The surface that this 77-residue minibinder covered on its target, a DUF1330 domain-containing protein from Mesorhizobium, was made of helices. Small alanine and glycine residues left shallow, largely nonpolar patches there, bordered by charged side chains.

The target sequence: MRPKSRGRERARPKEYIVASINVTDPDGFEKYKNAAVEVRKKAGGTLLVNGGRTEAIEGTLHNRIVVIEFDSIEAARTAAAGYLALRHTRGTSAPDYDSVIVEGV

The starting binder: HISTEQALALFPITLELFLMGKYDDALKEAKKTLGDSEAVKEFKKKVEEAKKNGVDDEESIEITFEFLDKVKEEISQ

The predicted pose of the binder on its target:
Amino acid sequence: MRPKSRGRERARPKEYIVASINVTDPDGFEKYKNAAVEVRKKAGGTLLVNGGRTEAIEGTLHNRIVVIEFDSIEAARTAAAGYLALRHTRGTSAPDYDSVIVEGV
Amino acid sequence: HISTEQALALFPITLELFLMGKYDDALKEAKKTLGDSEAVKEFKKKVEEAKKNGVDDEESIEITFEFLDKVKEEISQ
């Protein structure tokens, strides 16, 4: 039995892959996208944002934003490793591809 | 002795080699890291099967995720 003075326990935060991708050849990028779907599914990611409409506020982001939610840092790291292994499938279709794993609230 | 960090480091290497059709090289890297563990023995069966006709990207992803899952299972035991 845990003492009351320990404070409130909370569920672990979700983890997110956020990507900002400069897609210059949409047809060429489809090869990567198709393989990336399988990586996300196998790693257990939930696709929250997938290249939807953007409105610029300030700064510089690329034309395609992707947000994927994971239940753990381990799942996010597995997906990230998979996406890196798929890099060659992009060819020249996405010359700028920036991404990060970020902890949620 | 196998760690989660080693398993995660091996995974993109084996996946990339499979996507390139370099199946024997993928097995070589797996053996280099993990020796002749049960996971490597199962992976070898998949490598030998893939060498016969090749596998597409979806199969490559499936096979290498299965290998990663098996390795993680061995770590947890």

The binder's first helix lay along the target from R77 to H88, while its fourth helix covered the target between A35 and A43 and also reached T78. All structures and binding effects described here were predicted by computer, and none was measured. Each mutant was made from the baseline, the best binder up to that point, and was compared with it.

The first mutant combined F11->L, L15->K and E16->G. Binder F11 had rested on target T78, A81 and G82, and L15 and E16 on target A85. Following these mutations, the complex was predicted to be far less stable, and no reliable pose emerged. A lost ring, a charge against alanine and a helix-weakening glycine were all plausible causes.

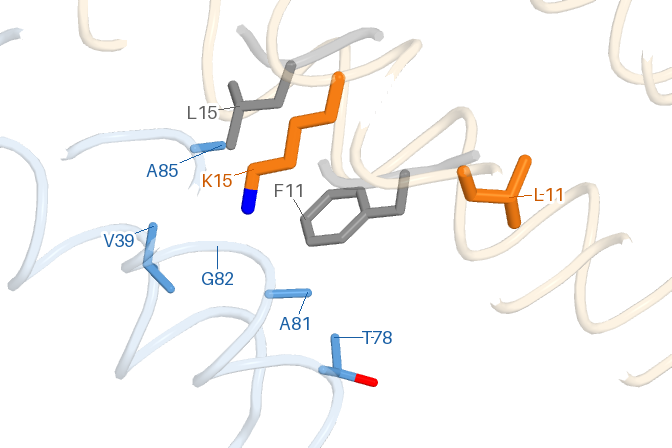
F11->L and L15->K overlaid on the earlier pose near target T78, A81, G82 and A85, with old side chains gray, new ones orange and target residues blue. Here and below, any dashes link polar atoms that lie close in one sampled model; the text follows the consensus of the predictions, so the two can differ.

I61->Y replaced an isoleucine that sat against target A35, E38 and V39. Given this mutation, the binder was expected to bind far worse, and it could not be placed with confidence. The long, polar-tipped ring was probably a poor fit for a spot that had held a compact hydrocarbon.

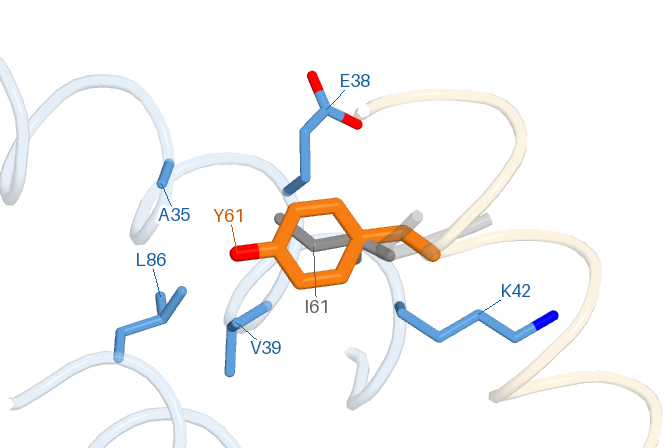
I61->Y beside target A35, E38, V39 and K42.

Next, I61->Y was joined by F11->Y, at the contact with target T78, A81 and G82, and by E58->Q, which neutralized a glutamate lying close to the like-charged target E38. The computed call was far worse, again without a dependable pose. Any relief of repulsion failed to rescue a mutant containing I61->Y.

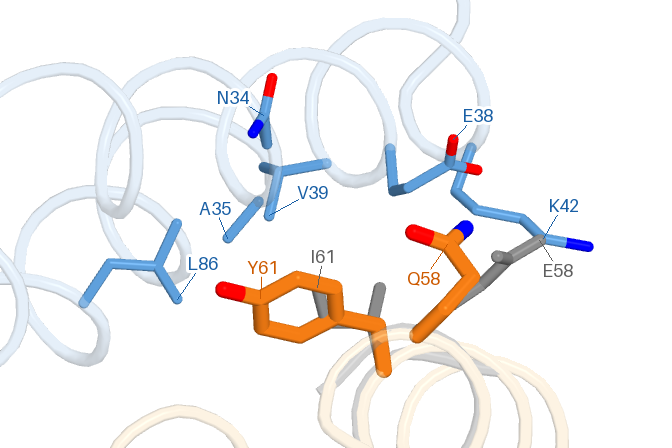
I61->Y and E58->Q overlaid on the earlier pose near target A35, E38 and V39.

I61->T put a smaller residue at the contact with target A35, E38 and V39. This binder was predicted to be a far weaker hit than the baseline, with no settled placement. Threonine keeps the branching of isoleucine but is shorter and carries a hydroxyl. Together with the tyrosine result, this suggested that both size and nonpolar character mattered here.

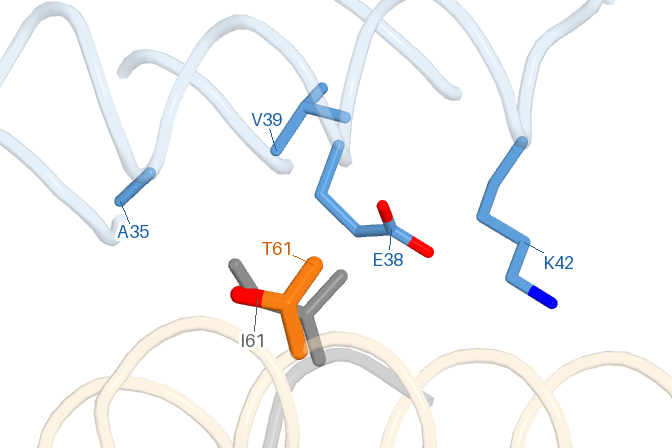
I61->T beside target A35, E38, V39 and K42.

P12->F exchanged a proline in the first helix that touched only target A81. With this mutation engineered in, the binder was modelled as a far tighter partner. The ring spread across target A81, L84 and A85, and removing proline may also have eased strain in the helix. This mutant became the baseline.

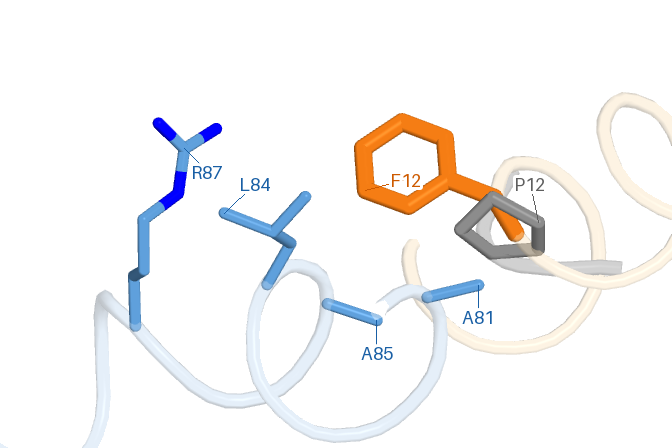
P12->F beside target A81, L84, A85 and R87.

F11->V, F12->Y and I61->E then altered three contacts: F11 with target A81 and G82, F12 with A81, L84 and A85, and I61 with A35, E38 and V39. Carrying them, the binder formed a far weaker predicted interaction and had no trustworthy pose. A glutamate next to target E38 and a shortened side chain at 11 were both suspects, so little could be concluded about tyrosine at 12.

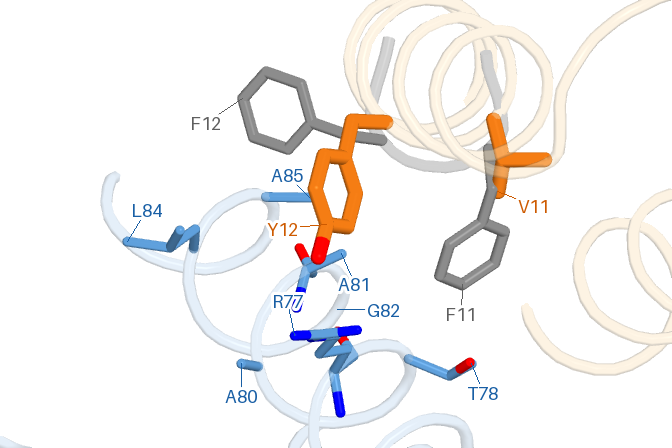
F12->Y and F11->V overlaid on the earlier pose near target T78, A81, G82, L84 and A85.

L19->I rearranged a side chain that leaned on target L86 and H88. Following this mutation, the modelled complex was more stable. Isoleucine kept both partners, and binder E16 gained a salt bridge to target R87. The different branching may have subtly improved how this end of the helix was seated. I19 was carried forward into the baseline.

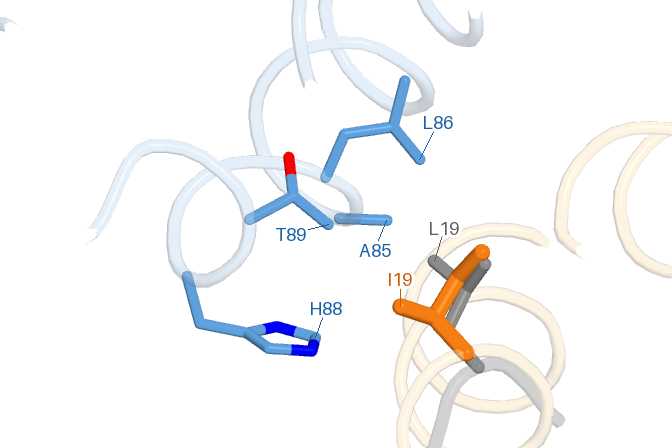
L19->I beside target A85, L86, H88 and T89.

F12->A, E16->I and F65->D came together. F12 had covered target A81, L84 and A85, E16 had met A85 and R87, and F65 had lain against V39, K42, A43 and T78. So altered, the binder was expected to bind worse. It took a different pose, with A12 on target G82 and L86, I16 on A35, L86 and T89, and D65 in a salt bridge with K42. Losing two rings probably left too little to hold the original arrangement.

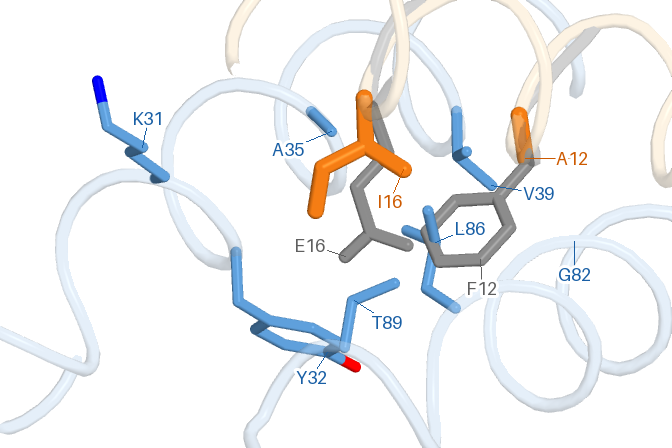
E16->I and F12->A near target A35, G82, L86 and T89, with the old binder overlaid on the new pose.

F11->H changed the ring that lay over target A81 and G82. The predicted verdict was far worse. Histidine only grazed target T78, and the fourth helix lost the contacts of E62 with target K42 and of F65 with target V39. Glycine has no side chain, so a flat nonpolar ring can lie close against it, and the smaller, polar histidine was likely a poor substitute.

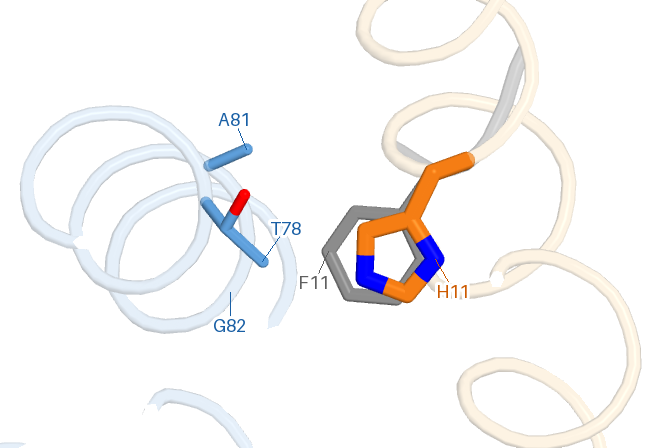
F11->H beside target T78, A81 and G82.

Another mutant contained F12->G, M20->F and L68->V. F12 had spanned target A81, L84 and A85, M20 had touched H88, and L68 had just brushed T78. This binder was computed to be a weaker hit than the baseline. F20 stayed on target H88 and F11 picked up T78, but G12 scarcely reached A81 and A85, and V68 made no lasting contact. The bare position 12 was a likely contributor, though it was not tested alone.

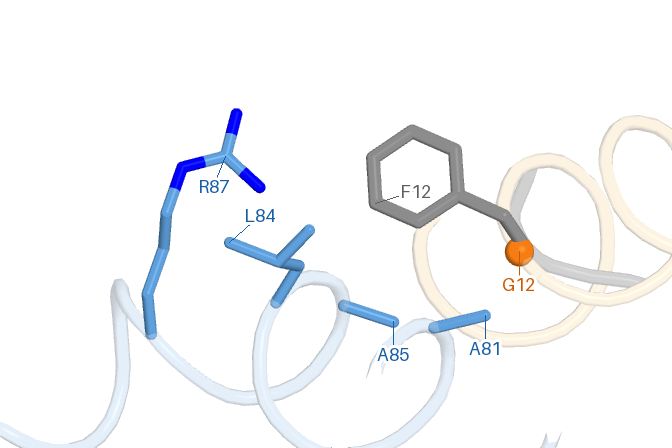
F12->G beside target A81, L84, A85 and R87.

F12->V, L15->N and E58->R replaced the ring on target A81, L84 and A85, the leucine on A85, and the glutamate beside E38. With these built in, the target was predicted to find the binder a far looser partner. V12 reached only A81, N15 remained on A85, and binder L8 lost its contact with A81. R58 lay against target E38 without forming a salt bridge. Thinner nonpolar packing along the first helix may have outweighed any benefit from the reversed charge.

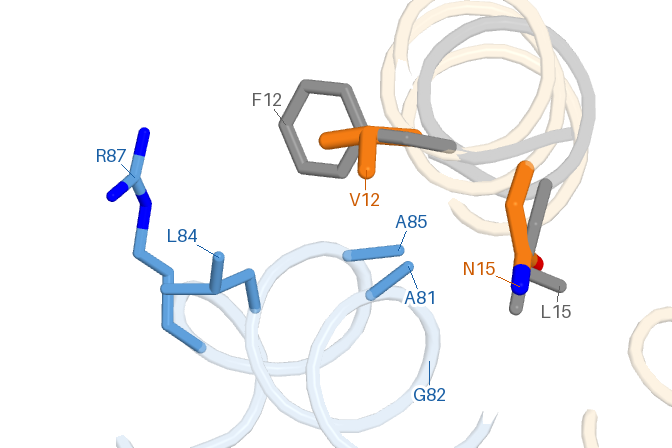
F12->V and L15->N near target A81, G82, L84 and A85.

L8->R, F12->E and F65->L changed residues that had contacted target R77, T78 and A81; A81, L84 and A85; and V39, K42, A43 and T78, respectively. Carrying this set, the binder made a far weaker modelled interaction. R8 formed a salt bridge with target E74 but sat close to the positive R77. E12 kept the partners of F12, whereas L65 retained only K42. Binder E16 lost its bridge to target R87, and I61 lost E38. One new ion pair apparently could not make up for these losses.

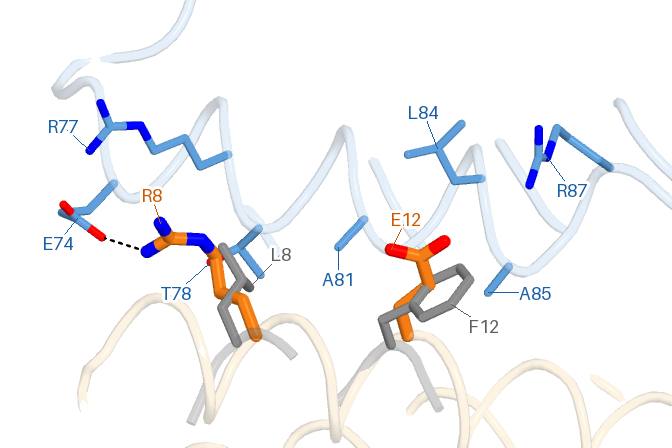
F12->E and L8->R near target E74, R77, A81, L84 and A85.

L8->M on its own replaced the leucine against target R77, T78 and A81. The resulting complex was predicted to be less stable. Methionine touched only T78, binder F11 shifted from target G82 toward T78, and E62 came away from target K42. The flexible, unbranched chain may have braced the helix less well.

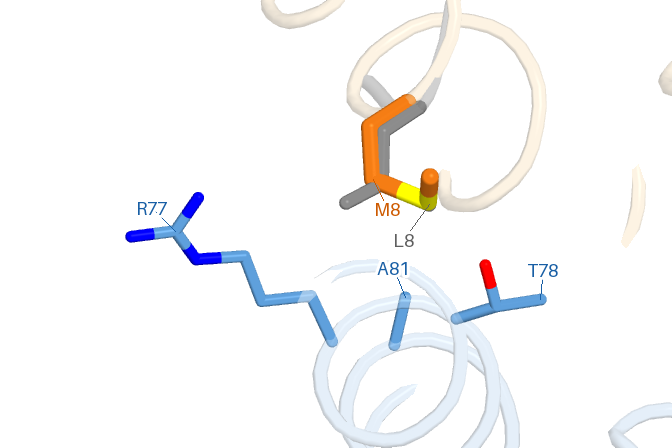
L8->M beside target R77, T78 and A81.

F65->S removed the ring that bridged target V39, K42, A43 and T78. Given serine here, the binder was expected to bind far worse. S65 made only glancing contact with target E38 and K42, and the pose slid: binder L8 left R77 and A81 for K42, and F11 left A81 for E38 and K42. This suggested that F65 held the whole binder in register.

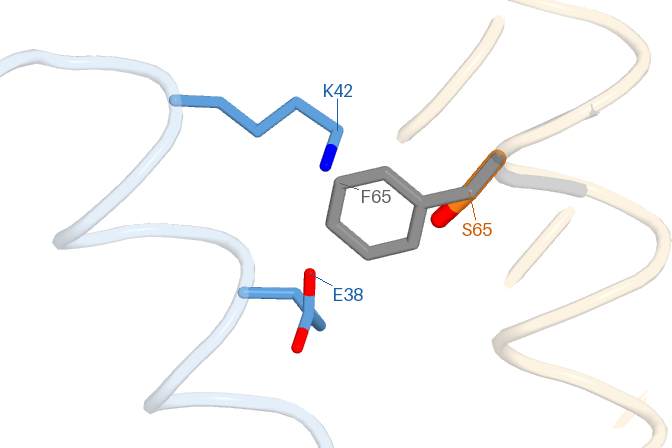
F65->S near target E38 and K42, with the old binder overlaid on the new pose.

M20->D put an acid in place of a methionine resting on target H88. The computed call was worse. Aspartate kept the contact and added a hydrogen bond to H88, but the salt bridge between binder E16 and target R87 disappeared. A negative charge one helical turn from E16 may have disturbed that pairing, and the hydrogen bond did not appear to compensate.

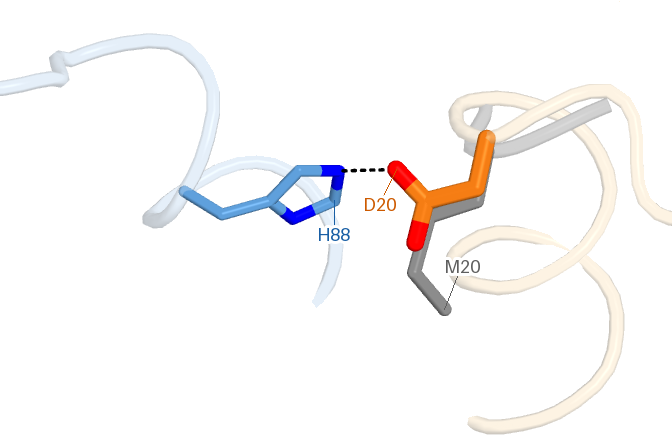
M20->D beside target H88.

L8->I, F12->Q and I13->R were made together. L8 had touched target R77, T78 and A81, F12 had covered A81, L84 and A85, and I13 had no persistent target contact. This binder was predicted to be a stronger hit than the baseline. I8 kept only R77, Q12 retained all the partners of F12, and R13 stayed clear of the target. Binder T4 gained target E74 and F11 gained T78, while the bridge from E16 to target R87 was lost. These contacts did not clearly explain the gain, and no single mutation could be credited, but position 12 evidently did not need a ring. All three mutations entered the baseline.

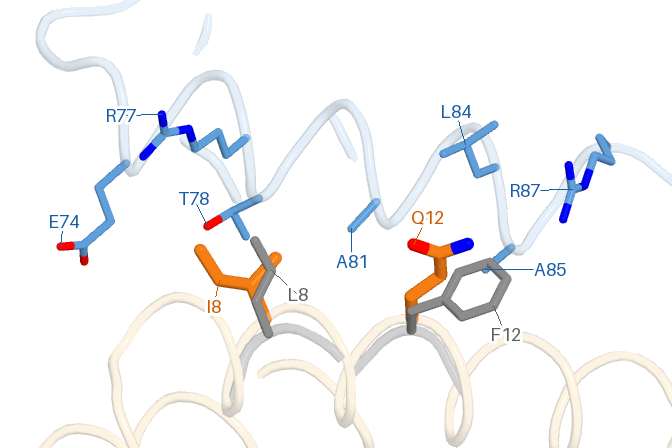
F12->Q and L8->I near target R77, T78, A81, L84 and A85.

F65->D, now alone, replaced the ring against target V39, K42, A43 and T78. With this mutation, the binder was modelled as a far looser partner. It adopted a different pose, in which D65 formed a salt bridge with target R87 and a hydrogen bond with H88. As with serine, a small polar residue seemed unable to anchor the fourth helix in its original place.

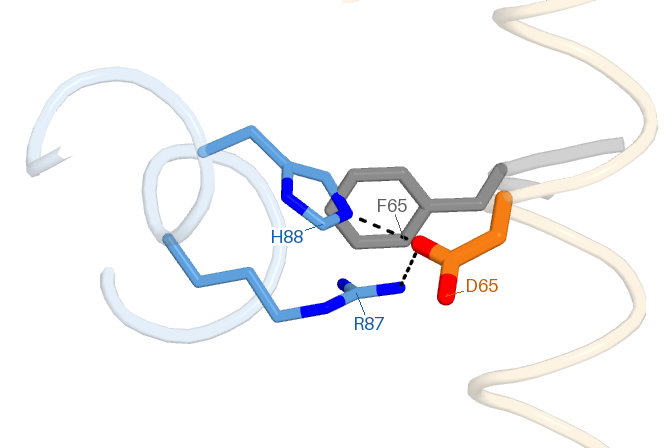
F65->D near target R87 and H88, with the old binder overlaid on the new pose.

The best design overall therefore differed from the start by L8->I, P12->Q, I13->R and L19->I. It was predicted to bind far better than the starting binder, with a confidently modelled interface.

Its sequence: HISTEQAIALFQRTLELFIMGKYDDALKEAKKTLGDSEAVKEFKKKVEEAKKNGVDDEESIEITFEFLDKVKEEISQ

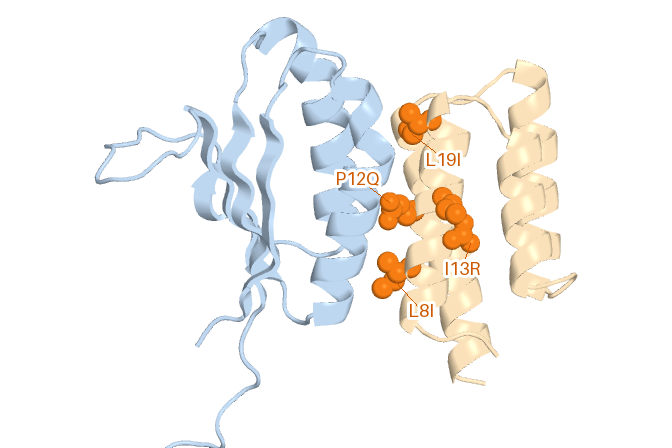
The final complex, with the target pale blue, the binder pale orange and the side chains that differ from the start as orange spheres.

The predictions favored three nonpolar anchors on the binder: F11 over target T78, A81 and G82, I61 against A35, E38 and V39, and F65 across V39, K42, A43 and T78. Every mutant that changed one of them fared worse, including those with small or polar replacements tested alone.

At binder position 12, the models preferred a side chain long enough to span target A81, L84 and A85, as phenylalanine and glutamine did, over proline. Glutamate spanned the same patch but appeared only in a losing combination. Isoleucine suited position 19, against target L86 and H88. Position 8 did better with leucine than with methionine and accepted isoleucine in combination, while methionine at 20 outperformed aspartate.

Around the rim, the final model paired binder E5 with target R77, D57 with K31, and K72 with E74, although none of these binder residues was mutated. The bridge to target R87 proved dispensable. Above all, the predictions argued against giving up nonpolar packing for a new salt bridge or hydrogen bond.